# Editing a minibinder against a Planctomycetaceae 8-oxo-dGTP diphosphatase

The surface covered by the binder is a patch of strands and loops, with the start of a helix at one edge, and it mixes hydrophobic side chains with charged ones. It belongs to the 8-oxo-dGTP diphosphatase of a Planctomycetaceae bacterium, and the sequence used may be just one domain of that protein. The binder is a three-helix minibinder of 63 residues. All structures and binding outcomes here come from computation, and none from experiment.

Target sequence: MTKPTKIAIAVVKNGDRFLVGQRSQDQVLAGFWEFPGGKIEAGESDLEAAVRECFEETGVTVAAVGRYLTVEHSYKHGDLQLSFIACEPQTTSCALNQPFCWVDREQLAELAFPEANTAIVEQLRSQRDIVRPIRE

Starting binder: SPSPSFRRLMRMLEILERQAAAGNIDERLIRRFDREYRRFAPSLSREELRELQRRFWAVMMMR

Modelled complex:
């Protein structure tokens, strides 16, 4: 019995735009789009991880405001649990780290995302912000 | 039958996946996989590419 590796993904919404980046031509999966995110560290909540990874990767300071959904993703040598965290920017004056940019909601469905992101992209395309608030 | 290039890429992925599970991913092996993937991708089938892409993405998320 193996515990899944827990990943937090920051879904940063600014108006009707979302923060995503296109992988460069010198990377595997070149041309695919991605949300900022990464492994949840020991002693860290999924919310904290999403905020931290977003700043580290994109330079944007965000507040976590809720959770969209959780996805299980299984591979031969392990399982991933992806937490898609609803975030809002706290400042808009920071220069974005490449390759991140703001993309309109309507354009998300036309971008190539990794298979694991299919559920979140479909939810965002529907124009329904079904977010579980941060409440106990 | 699967190509020698696909088998080599899969062996590198298996190592990377074990390293990811152990928390000690070798960044040099990631870069080597990336170079060989791009080099041999045109000779791989769609299904082979999808499998490599799916598994490598998971490794990248565990970094």
């Amino acid at each position: 019995m193996t515990k899944p590796t827990k990943i937090a993904i920051a879904v940063v919404k600014n108006g009707d735009r979302f923060l995503v980046g296109q992988r460069s031509q010198d990377q595997v999966l070149a041309g695919f789009w991605e949300f900022p995110g990464g492994k949840i560290e020991a002693g860290e909540s999924d919310l904290e991880a999403a905020v931290r990874e977003c700043f580290e990767e994109t330079g944007v300071t965000v507040a976590a405001v809720g959770r969209y959904l959780t996805v299980e993703h299984s591979y031969k040598h392990g399982d991933l649990q992806l937490s898609f965290i609803a975030c809002e920017p706290q400042t808009t004056s920071c220069a974005l780290n490449q390759p991140f940019c703001w993309v309109d909601r309507e354009q998300l469905a036309e971008l190539a995302f990794p298979e694991a992101n299919t559920a979140i992209v479909e939810q965002l395309r529907s124009q329904r912000d079904i977010v579980r608030p941060i409440r106990e | 039958s699967p190509s020698p290039s696909f088998r080599r890429l899969m062996r590198m992925l298996e190592i990377l996946e074990r390293q990811a599970a152990a928390g000690n991913i070798d960044e040099r092996l990631i870069r080597r996989f990336d170079r060989e993937y791009r080099r041999f991708a045109p000779s791989l089938s769609r299904e082979e590419l999808r499998e490599l892409q799916r598994r490598f993405w998971a490794v990248m998320m565990m970094r």

At the start, the binder's helix 1 lies against target Lys76 and His77, and helix 2 meets the target loop from Asp26 to Val28. Helix 3 runs across target Thr5, Ile7, Leu29, Tyr75, Leu80, Leu82, Pro114 and Ala116. Every edit is to the binder. Each mutant is built on and compared with the baseline, meaning the top design up to that point.

## 1. E14G and A21Q

With E14G and A21Q, the modelled complex seems more tightly bound. Both sit in helix 1. Gly14 gives up the salt bridge that Glu14 makes with target Lys76, while Gln21 reaches farther than alanine and hydrogen-bonds to the backbone of target His77. Binder Arg54 also gains a salt bridge with target Glu115. The Lys76 pairing appears dispensable, though neither edit can be credited alone. Both enter the baseline.

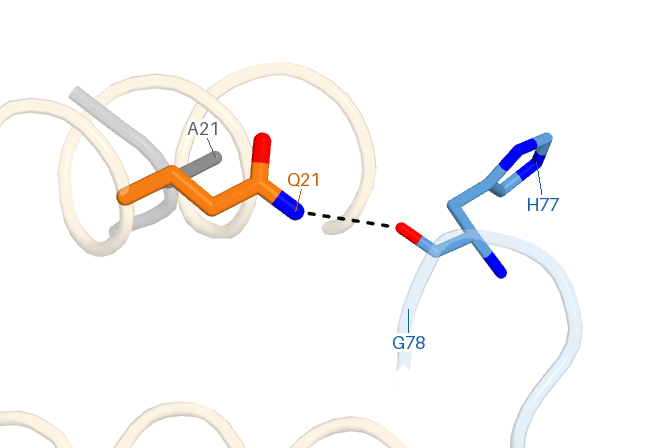
A21Q beside target His77 and Gly78, with the old side chain gray, the new one orange and the target's residues blue. The close-ups each come from a single predicted structure, whose polar contacts are dashed; some don't hold up in repeat predictions, and the text doesn't count them.

## 2. D34K

Given D34K, the model would expect binding that is essentially unaltered. Asp34, in helix 2, touches target Val28 and hydrogen-bonds to its backbone, whereas lysine only grazes Asp26 and Val28. Binder Gln53 picks up a bond to the Val28 backbone, which may compensate. The baseline stays.

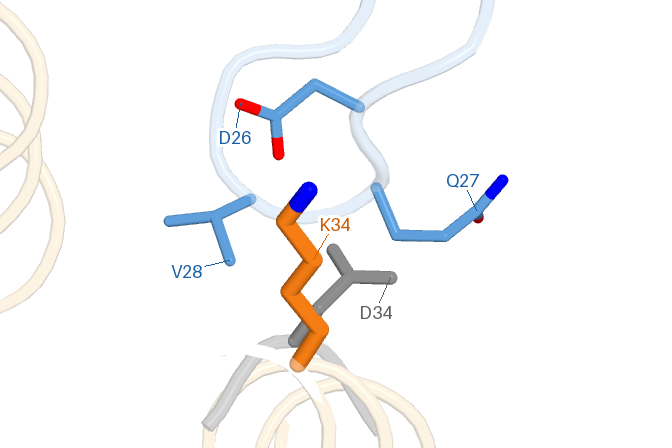
D34K with target Asp26, Gln27 and Val28.

## 3. A20E and M62E

Basically, A20E with M62E pushes predicted binding far downward. Ala20, in helix 1, has no lasting contact, but Met62 at the end of helix 3 rests against target Thr5, Tyr75 and Leu80. The mutant cannot be placed reliably on the target. Forcing a charge into methionine's largely nonpolar site is a plausible cause, although Glu20 may contribute. Neither edit is kept.

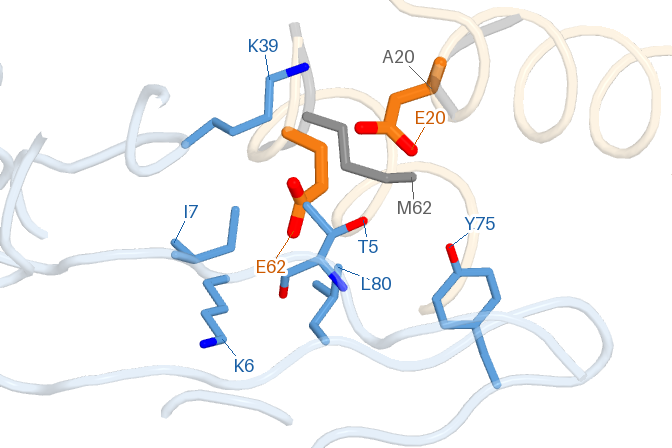
M62E and A20E laid onto the baseline's pose, with target Thr5, Lys6, Ile7, Lys39, Tyr75 and Leu80.

## 4. E17W and E51D

Entry for E17W and E51D: relative to the baseline, predicted binding improves greatly. Glu17, in helix 1, touches only target Tyr75. Tryptophan spreads across Tyr75, His77, Gly78 and Leu80 and hydrogen-bonds to the His77 backbone, a good match for a broad ring with an NH donor. Position 51 in helix 3 has no persistent contact before or after, so Trp17 is the likelier source of the gain. Both edits carry forward.

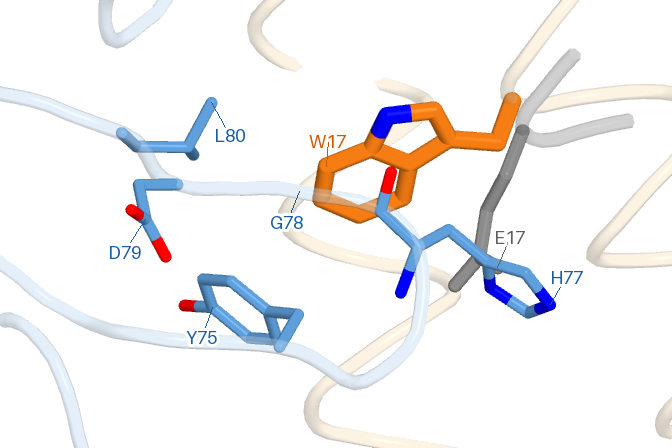
E17W with target Tyr75, His77, Gly78, Asp79 and Leu80.

## 5. W17Y and W57A

With W17Y and W57A, the modelled complex seems far more loosely bound. Trp17 covers the target's Tyr75 to Leu80 stretch, and Trp57 in helix 3 sits among target Leu29, Leu82, Pro114 and Ala116. With both replaced, no dependable binding arrangement emerges. Alanine presumably leaves much of that hydrophobic site empty, but its effect cannot be separated from the tyrosine's. Both tryptophans stay.

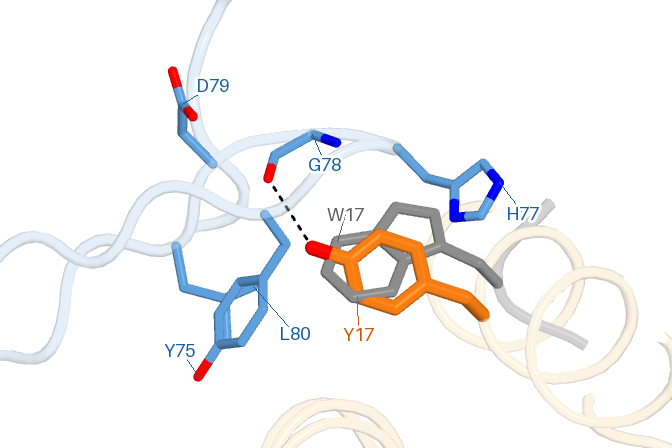
W17Y with target Tyr75, His77, Gly78, Asp79 and Leu80.

## 6. M60E

Given M60E, the model would expect binding that is diminished. Met60, in helix 3, only brushes target Arg23, and glutamate forms a salt bridge with it. Meanwhile binder Asp34 loses its contacts with target Asp26 and Gln27. The new pair may not repay the cost of stripping water from a carboxylate, though the contacts do not settle this. Met60 stays.

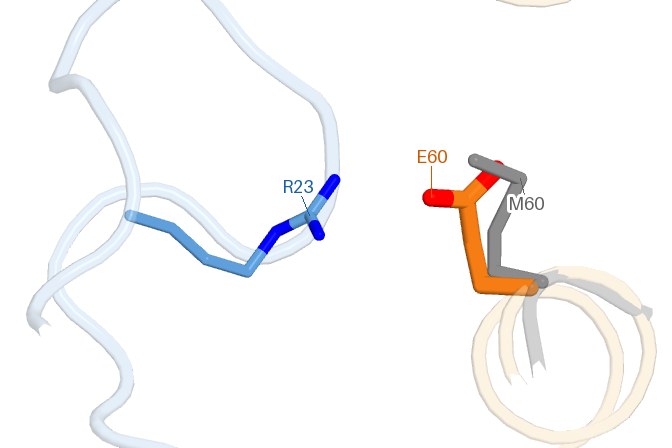
M60E with target Arg23.

## 7. M62A

Basically, M62A pushes predicted binding downward. Methionine lies against target Thr5 and Leu80, whereas Ala62 offers only a backbone hydrogen bond to target Lys39. Binder Trp17 also loses touch with target Tyr75. This lone edit suggests that the long nonpolar side chain earns its place, and the baseline keeps it.

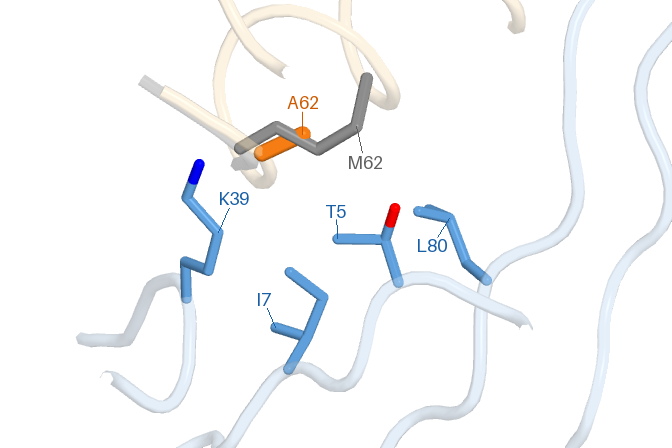
M62A with target Thr5, Ile7, Lys39 and Leu80.

## 8. W17L and M60N

Entry for W17L and M60N: against the baseline, predicted binding deteriorates sharply. Leu17 retains target Tyr75 but loses His77, Gly78, Leu80 and the backbone hydrogen bond. Asn60, like methionine, skims target Arg23, and it also grazes Glu34. The shrunken footprint at position 17 is the more visible loss, hinting that hydrophobicity alone is insufficient there, but Asn60 may share the blame. The mutant is dropped.

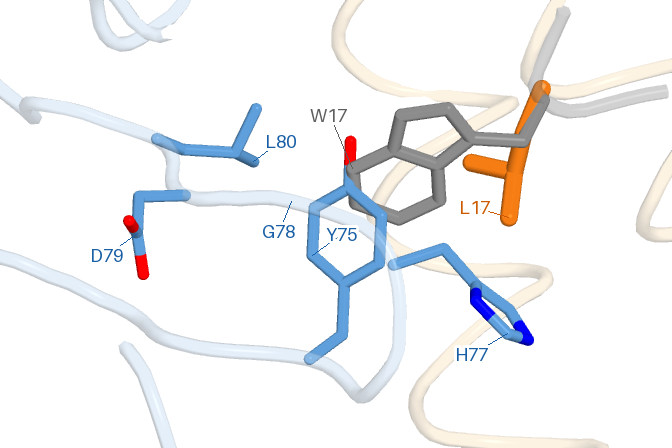
W17L with target Tyr75, His77, Gly78, Asp79 and Leu80.

## 9. R55E

With R55E, the modelled complex seems more tightly bound. Arg55, in helix 3, leans on target Lys76, placing positive charges near each other. Glutamate lies against Tyr75 and Lys76 and hydrogen-bonds to the Lys76 backbone and to His77. Binder Met10 also comes into contact with His77. An acidic hydrogen-bond acceptor appears to suit this loop better, and R55E joins the baseline.

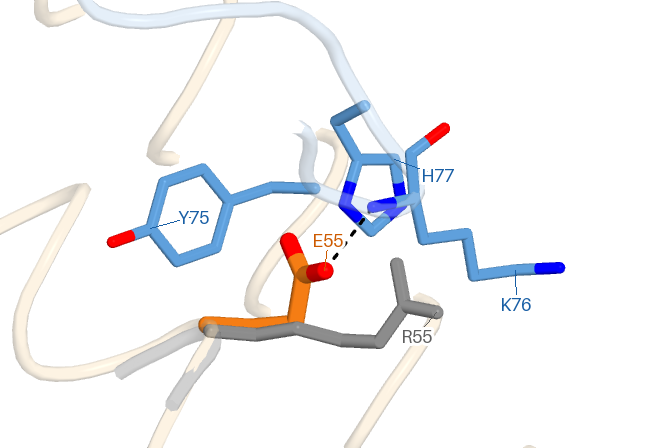
R55E with target Tyr75, Lys76 and His77.

## 10. G14N and M61L

Given G14N and M61L, the model would expect diminished binding. Asn14 makes fuller contact with target His77 than glycine does. In helix 3, Met61 reaches target Ile7, Ile9 and Gly37 and forms a backbone-to-backbone hydrogen bond with Lys39, while Leu61 meets only Ile7 and Leu80. Binder Trp57 also loses target Tyr75, Leu82 and Ala116. Leucine's shape may unsettle the seating of helix 3, though Asn14 could be involved. Neither edit is kept.

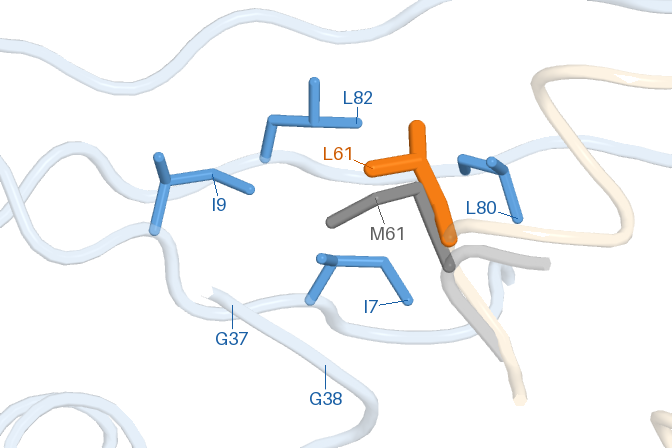
M61L with target Ile7, Ile9, Gly37, Gly38, Leu80 and Leu82.

## 11. W17F and M61I

Basically, W17F with M61I leaves predicted binding about where it was. Phe17 keeps target His77 and Gly78 but loses Tyr75, Leu80 and the hydrogen bond. Ile61 keeps target Ile7 and Gly37 and adds Gly38, while losing Ile9 and the Lys39 bond. The contacts do not explain why these losses cost so little. Another aromatic at 17 and a branched side chain at 61 seem tolerable, at least together. The baseline is unchanged.

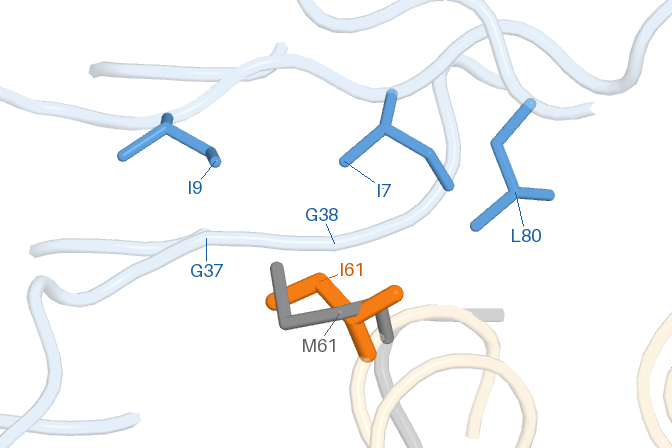
M61I with target Ile7, Ile9, Gly37, Gly38 and Leu80.

## 12. D34K and R54Q

Entry for D34K and R54Q: relative to the baseline, predicted binding improves. Lys34 loses aspartate's hydrogen bond to the target Val28 backbone. In helix 3, Arg54 touches target Tyr75, bonds to the Ser74 backbone and forms a salt bridge with Glu115. Gln54 instead rests on Glu115 and bonds to its backbone, and binder Glu55 engages target His77 more fully. D34K alone changes little in mutant 2, which points toward Gln54, although that baseline differs. Both edits are adopted.

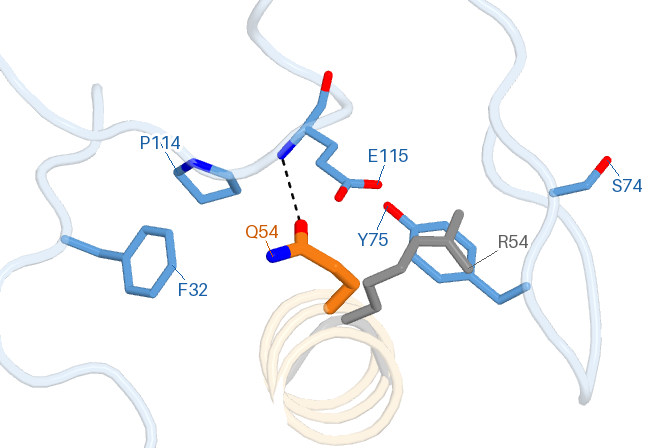
R54Q with target Phe32, Ser74, Tyr75, Pro114 and Glu115.

## 13. F33I and R38T

With F33I and R38T, the modelled complex seems about as tightly bound. Ile33 loses phenylalanine's contact with target Val28. Arg38 has no regular target partner, and threonine merely grazes target Gln27, which binder Tyr37 now touches. These helix 2 positions appear peripheral. The baseline stands.

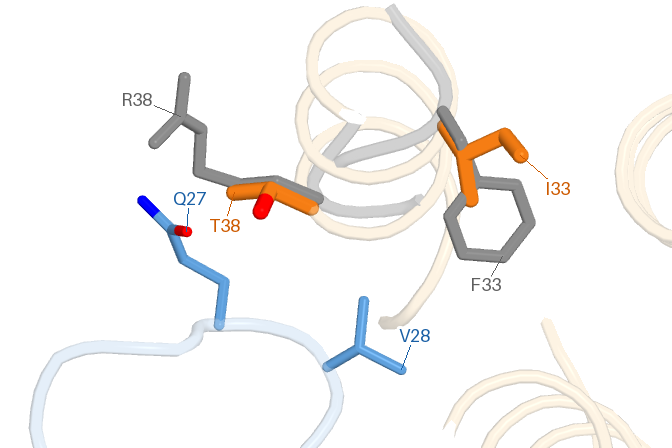
R38T and F33I with target Gln27 and Val28.

## 14. G23N and F56W

Given G23N and F56W, the model would expect largely unaltered binding. Gly23, in the loop after helix 1, brushes target Lys39, and asparagine hydrogen-bonds to it. Trp56 in helix 3 preserves phenylalanine's contacts with target Val28 and Leu29 and adds a hydrogen bond to Asp26. The added bonds may simply replace bonds to water. Neither edit carries forward.

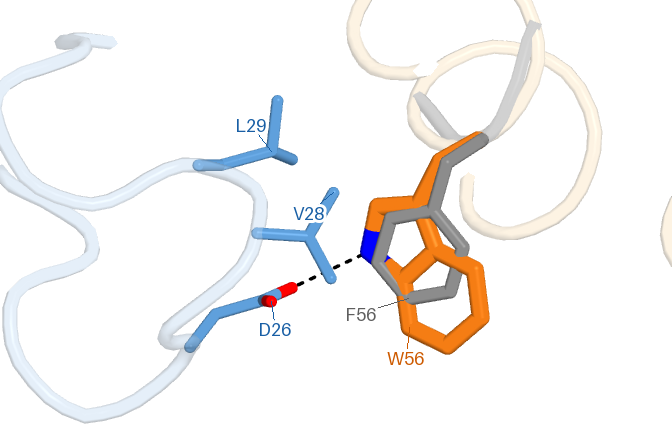
F56W with target Asp26, Val28 and Leu29.

## 15. W17F and E55Y

Basically, W17F with E55Y pushes predicted binding steeply downward. Phe17 still touches target Tyr75, His77 and Gly78, but loses Asp79, Leu80 and the hydrogen bond. Tyr55 keeps a bond to His77 but gives up Lys76 and glutamate's bonds to the loop backbone. Binder Met10 leaves that loop too. Since Phe17 is tolerated in mutant 11, suspicion falls on Tyr55, or on weakening both holds on one loop. The mutant is discarded.

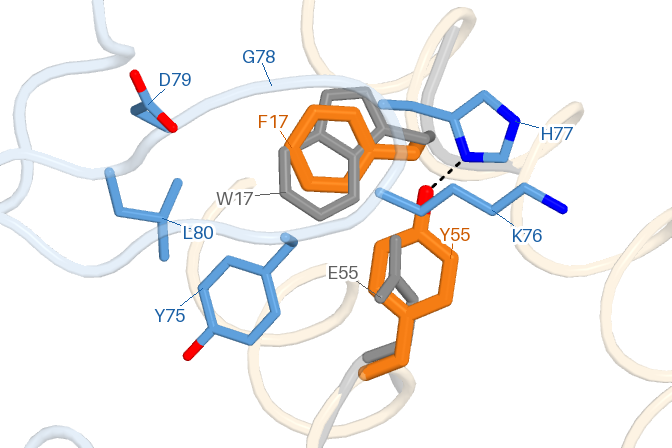
W17F and E55Y with target Tyr75, Lys76, His77, Gly78, Asp79 and Leu80.

## 16. Q53A and M62Y

Entry for Q53A and M62Y: compared with the baseline, predicted binding deteriorates greatly. Gln53, in helix 3, touches target Val28 and Phe32 and bonds to the Val28 backbone, all beyond the effective reach of alanine. Tyr62 touches and hydrogen-bonds to target Thr5 but loses Leu80, perhaps because a rigid ring cannot bend as methionine does. Either loss could matter, and both edits are rejected.

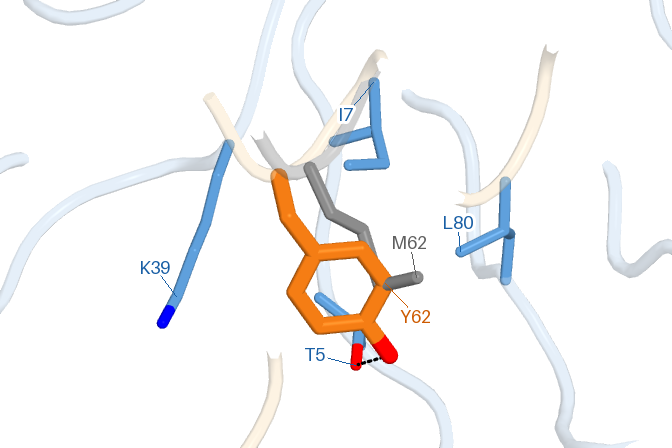
M62Y with target Thr5, Ile7, Lys39 and Leu80.

## 17. R50N

With R50N, the modelled complex seems just about as tightly bound. Arg50, in helix 3, makes only glancing contact with target Glu115, and asparagine hydrogen-bonds to it. Trading a nearby opposite charge for a neutral bond may be an even exchange. The baseline keeps Arg50.

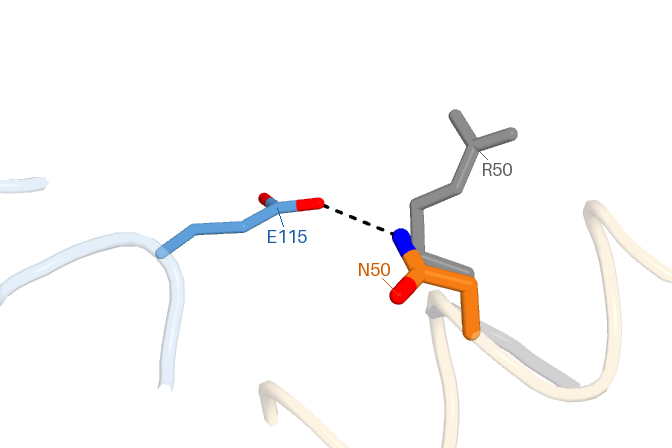
R50N with target Glu115.

## 18. W17T and F56M

Given W17T and F56M, the model would expect greatly diminished binding. Of tryptophan's broad footprint, Thr17 retains only target His77, without the hydrogen bond. Met56 holds target Val28 but loses Leu29. Each edit removes an aromatic face, so lost coverage is the probable cause, with the bigger visible loss at position 17. Neither is kept.

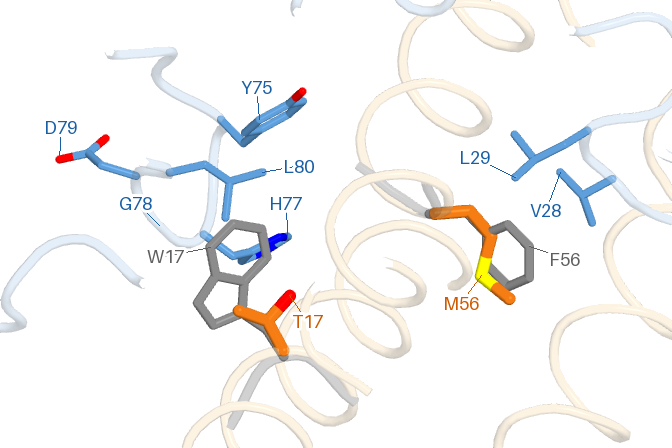
W17T and F56M with target Val28, Leu29, Tyr75, His77, Gly78, Asp79 and Leu80.

## 19. A20E and E55Q

Basically, A20E with E55Q pushes predicted binding downward. The backbone of Ala20 hydrogen-bonds to target Lys39, whereas Glu20 only skims that lysine despite its opposite charge. Gln55 preserves the bonds to the target Lys76 and His77 backbone, but loses its close fit against Lys76 and the additional bond to His77. Glutamate's charge may therefore matter, though the effect of Glu20 is not separated out. The baseline stays.

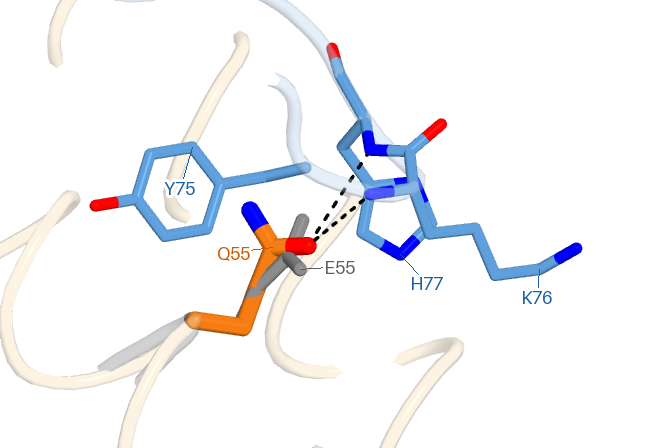
E55Q with target Tyr75, Lys76 and His77.

## The resulting design

The best design overall is mutant 12, which carries E14G, E17W, A21Q, D34K, E51D, R54Q and R55E. It is predicted to bind far better than the starting design, and its interface is modelled with confidence.

Final binder: SPSPSFRRLMRMLGILWRQAQAGNIDERLIRRFKREYRRFAPSLSREELRDLQQEFWAVMMMR

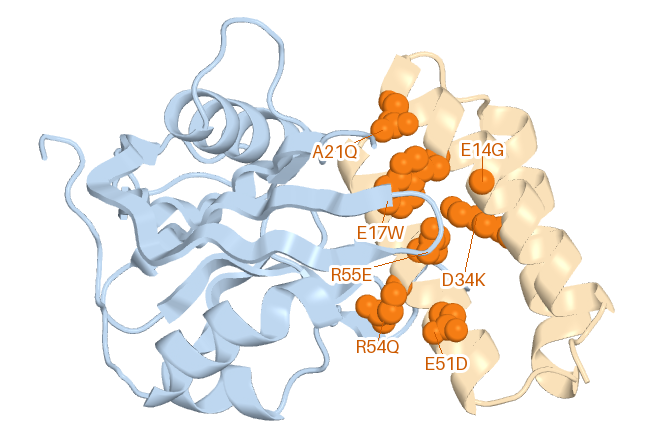
The whole final complex, with the target pale blue, the binder pale orange and side chains that differ from the start as orange spheres.

## What this target wants from a binder

The predictions favor holding the target's Tyr75 to Leu80 stretch with both helix 1 and helix 3. Binder position 17 suits a broad aromatic, with tryptophan giving the widest coverage and phenylalanine tolerated in one pairing. Position 55 suits glutamate, which hydrogen-bonds to the Lys76 and His77 loop.

They also favor a hydrophobic face on helix 3: an aromatic at 56 against target Val28 and Leu29, Trp57 among Leu29, Leu82, Pro114 and Ala116, methionine or perhaps isoleucine at 61 over Ile7 and Gly37, and Met62 against Thr5 and Leu80. Around it, binder Gln53 and Gln54 bond to the backbone of target Val28 and Glu115, and binder Gln21 bonds to target Thr5. Many of these preferences are inferred from paired edits.

The predictions argue against small or aliphatic residues at 17, shrinking Trp57, replacing Met62 with a short, charged or rigid side chain, and glutamate at 60. Positions 33, 38 and 50 look permissive. An added salt bridge or hydrogen bond does not by itself promise tighter predicted binding, so polar contacts are best sought while the aromatic and hydrophobic ones stay in place.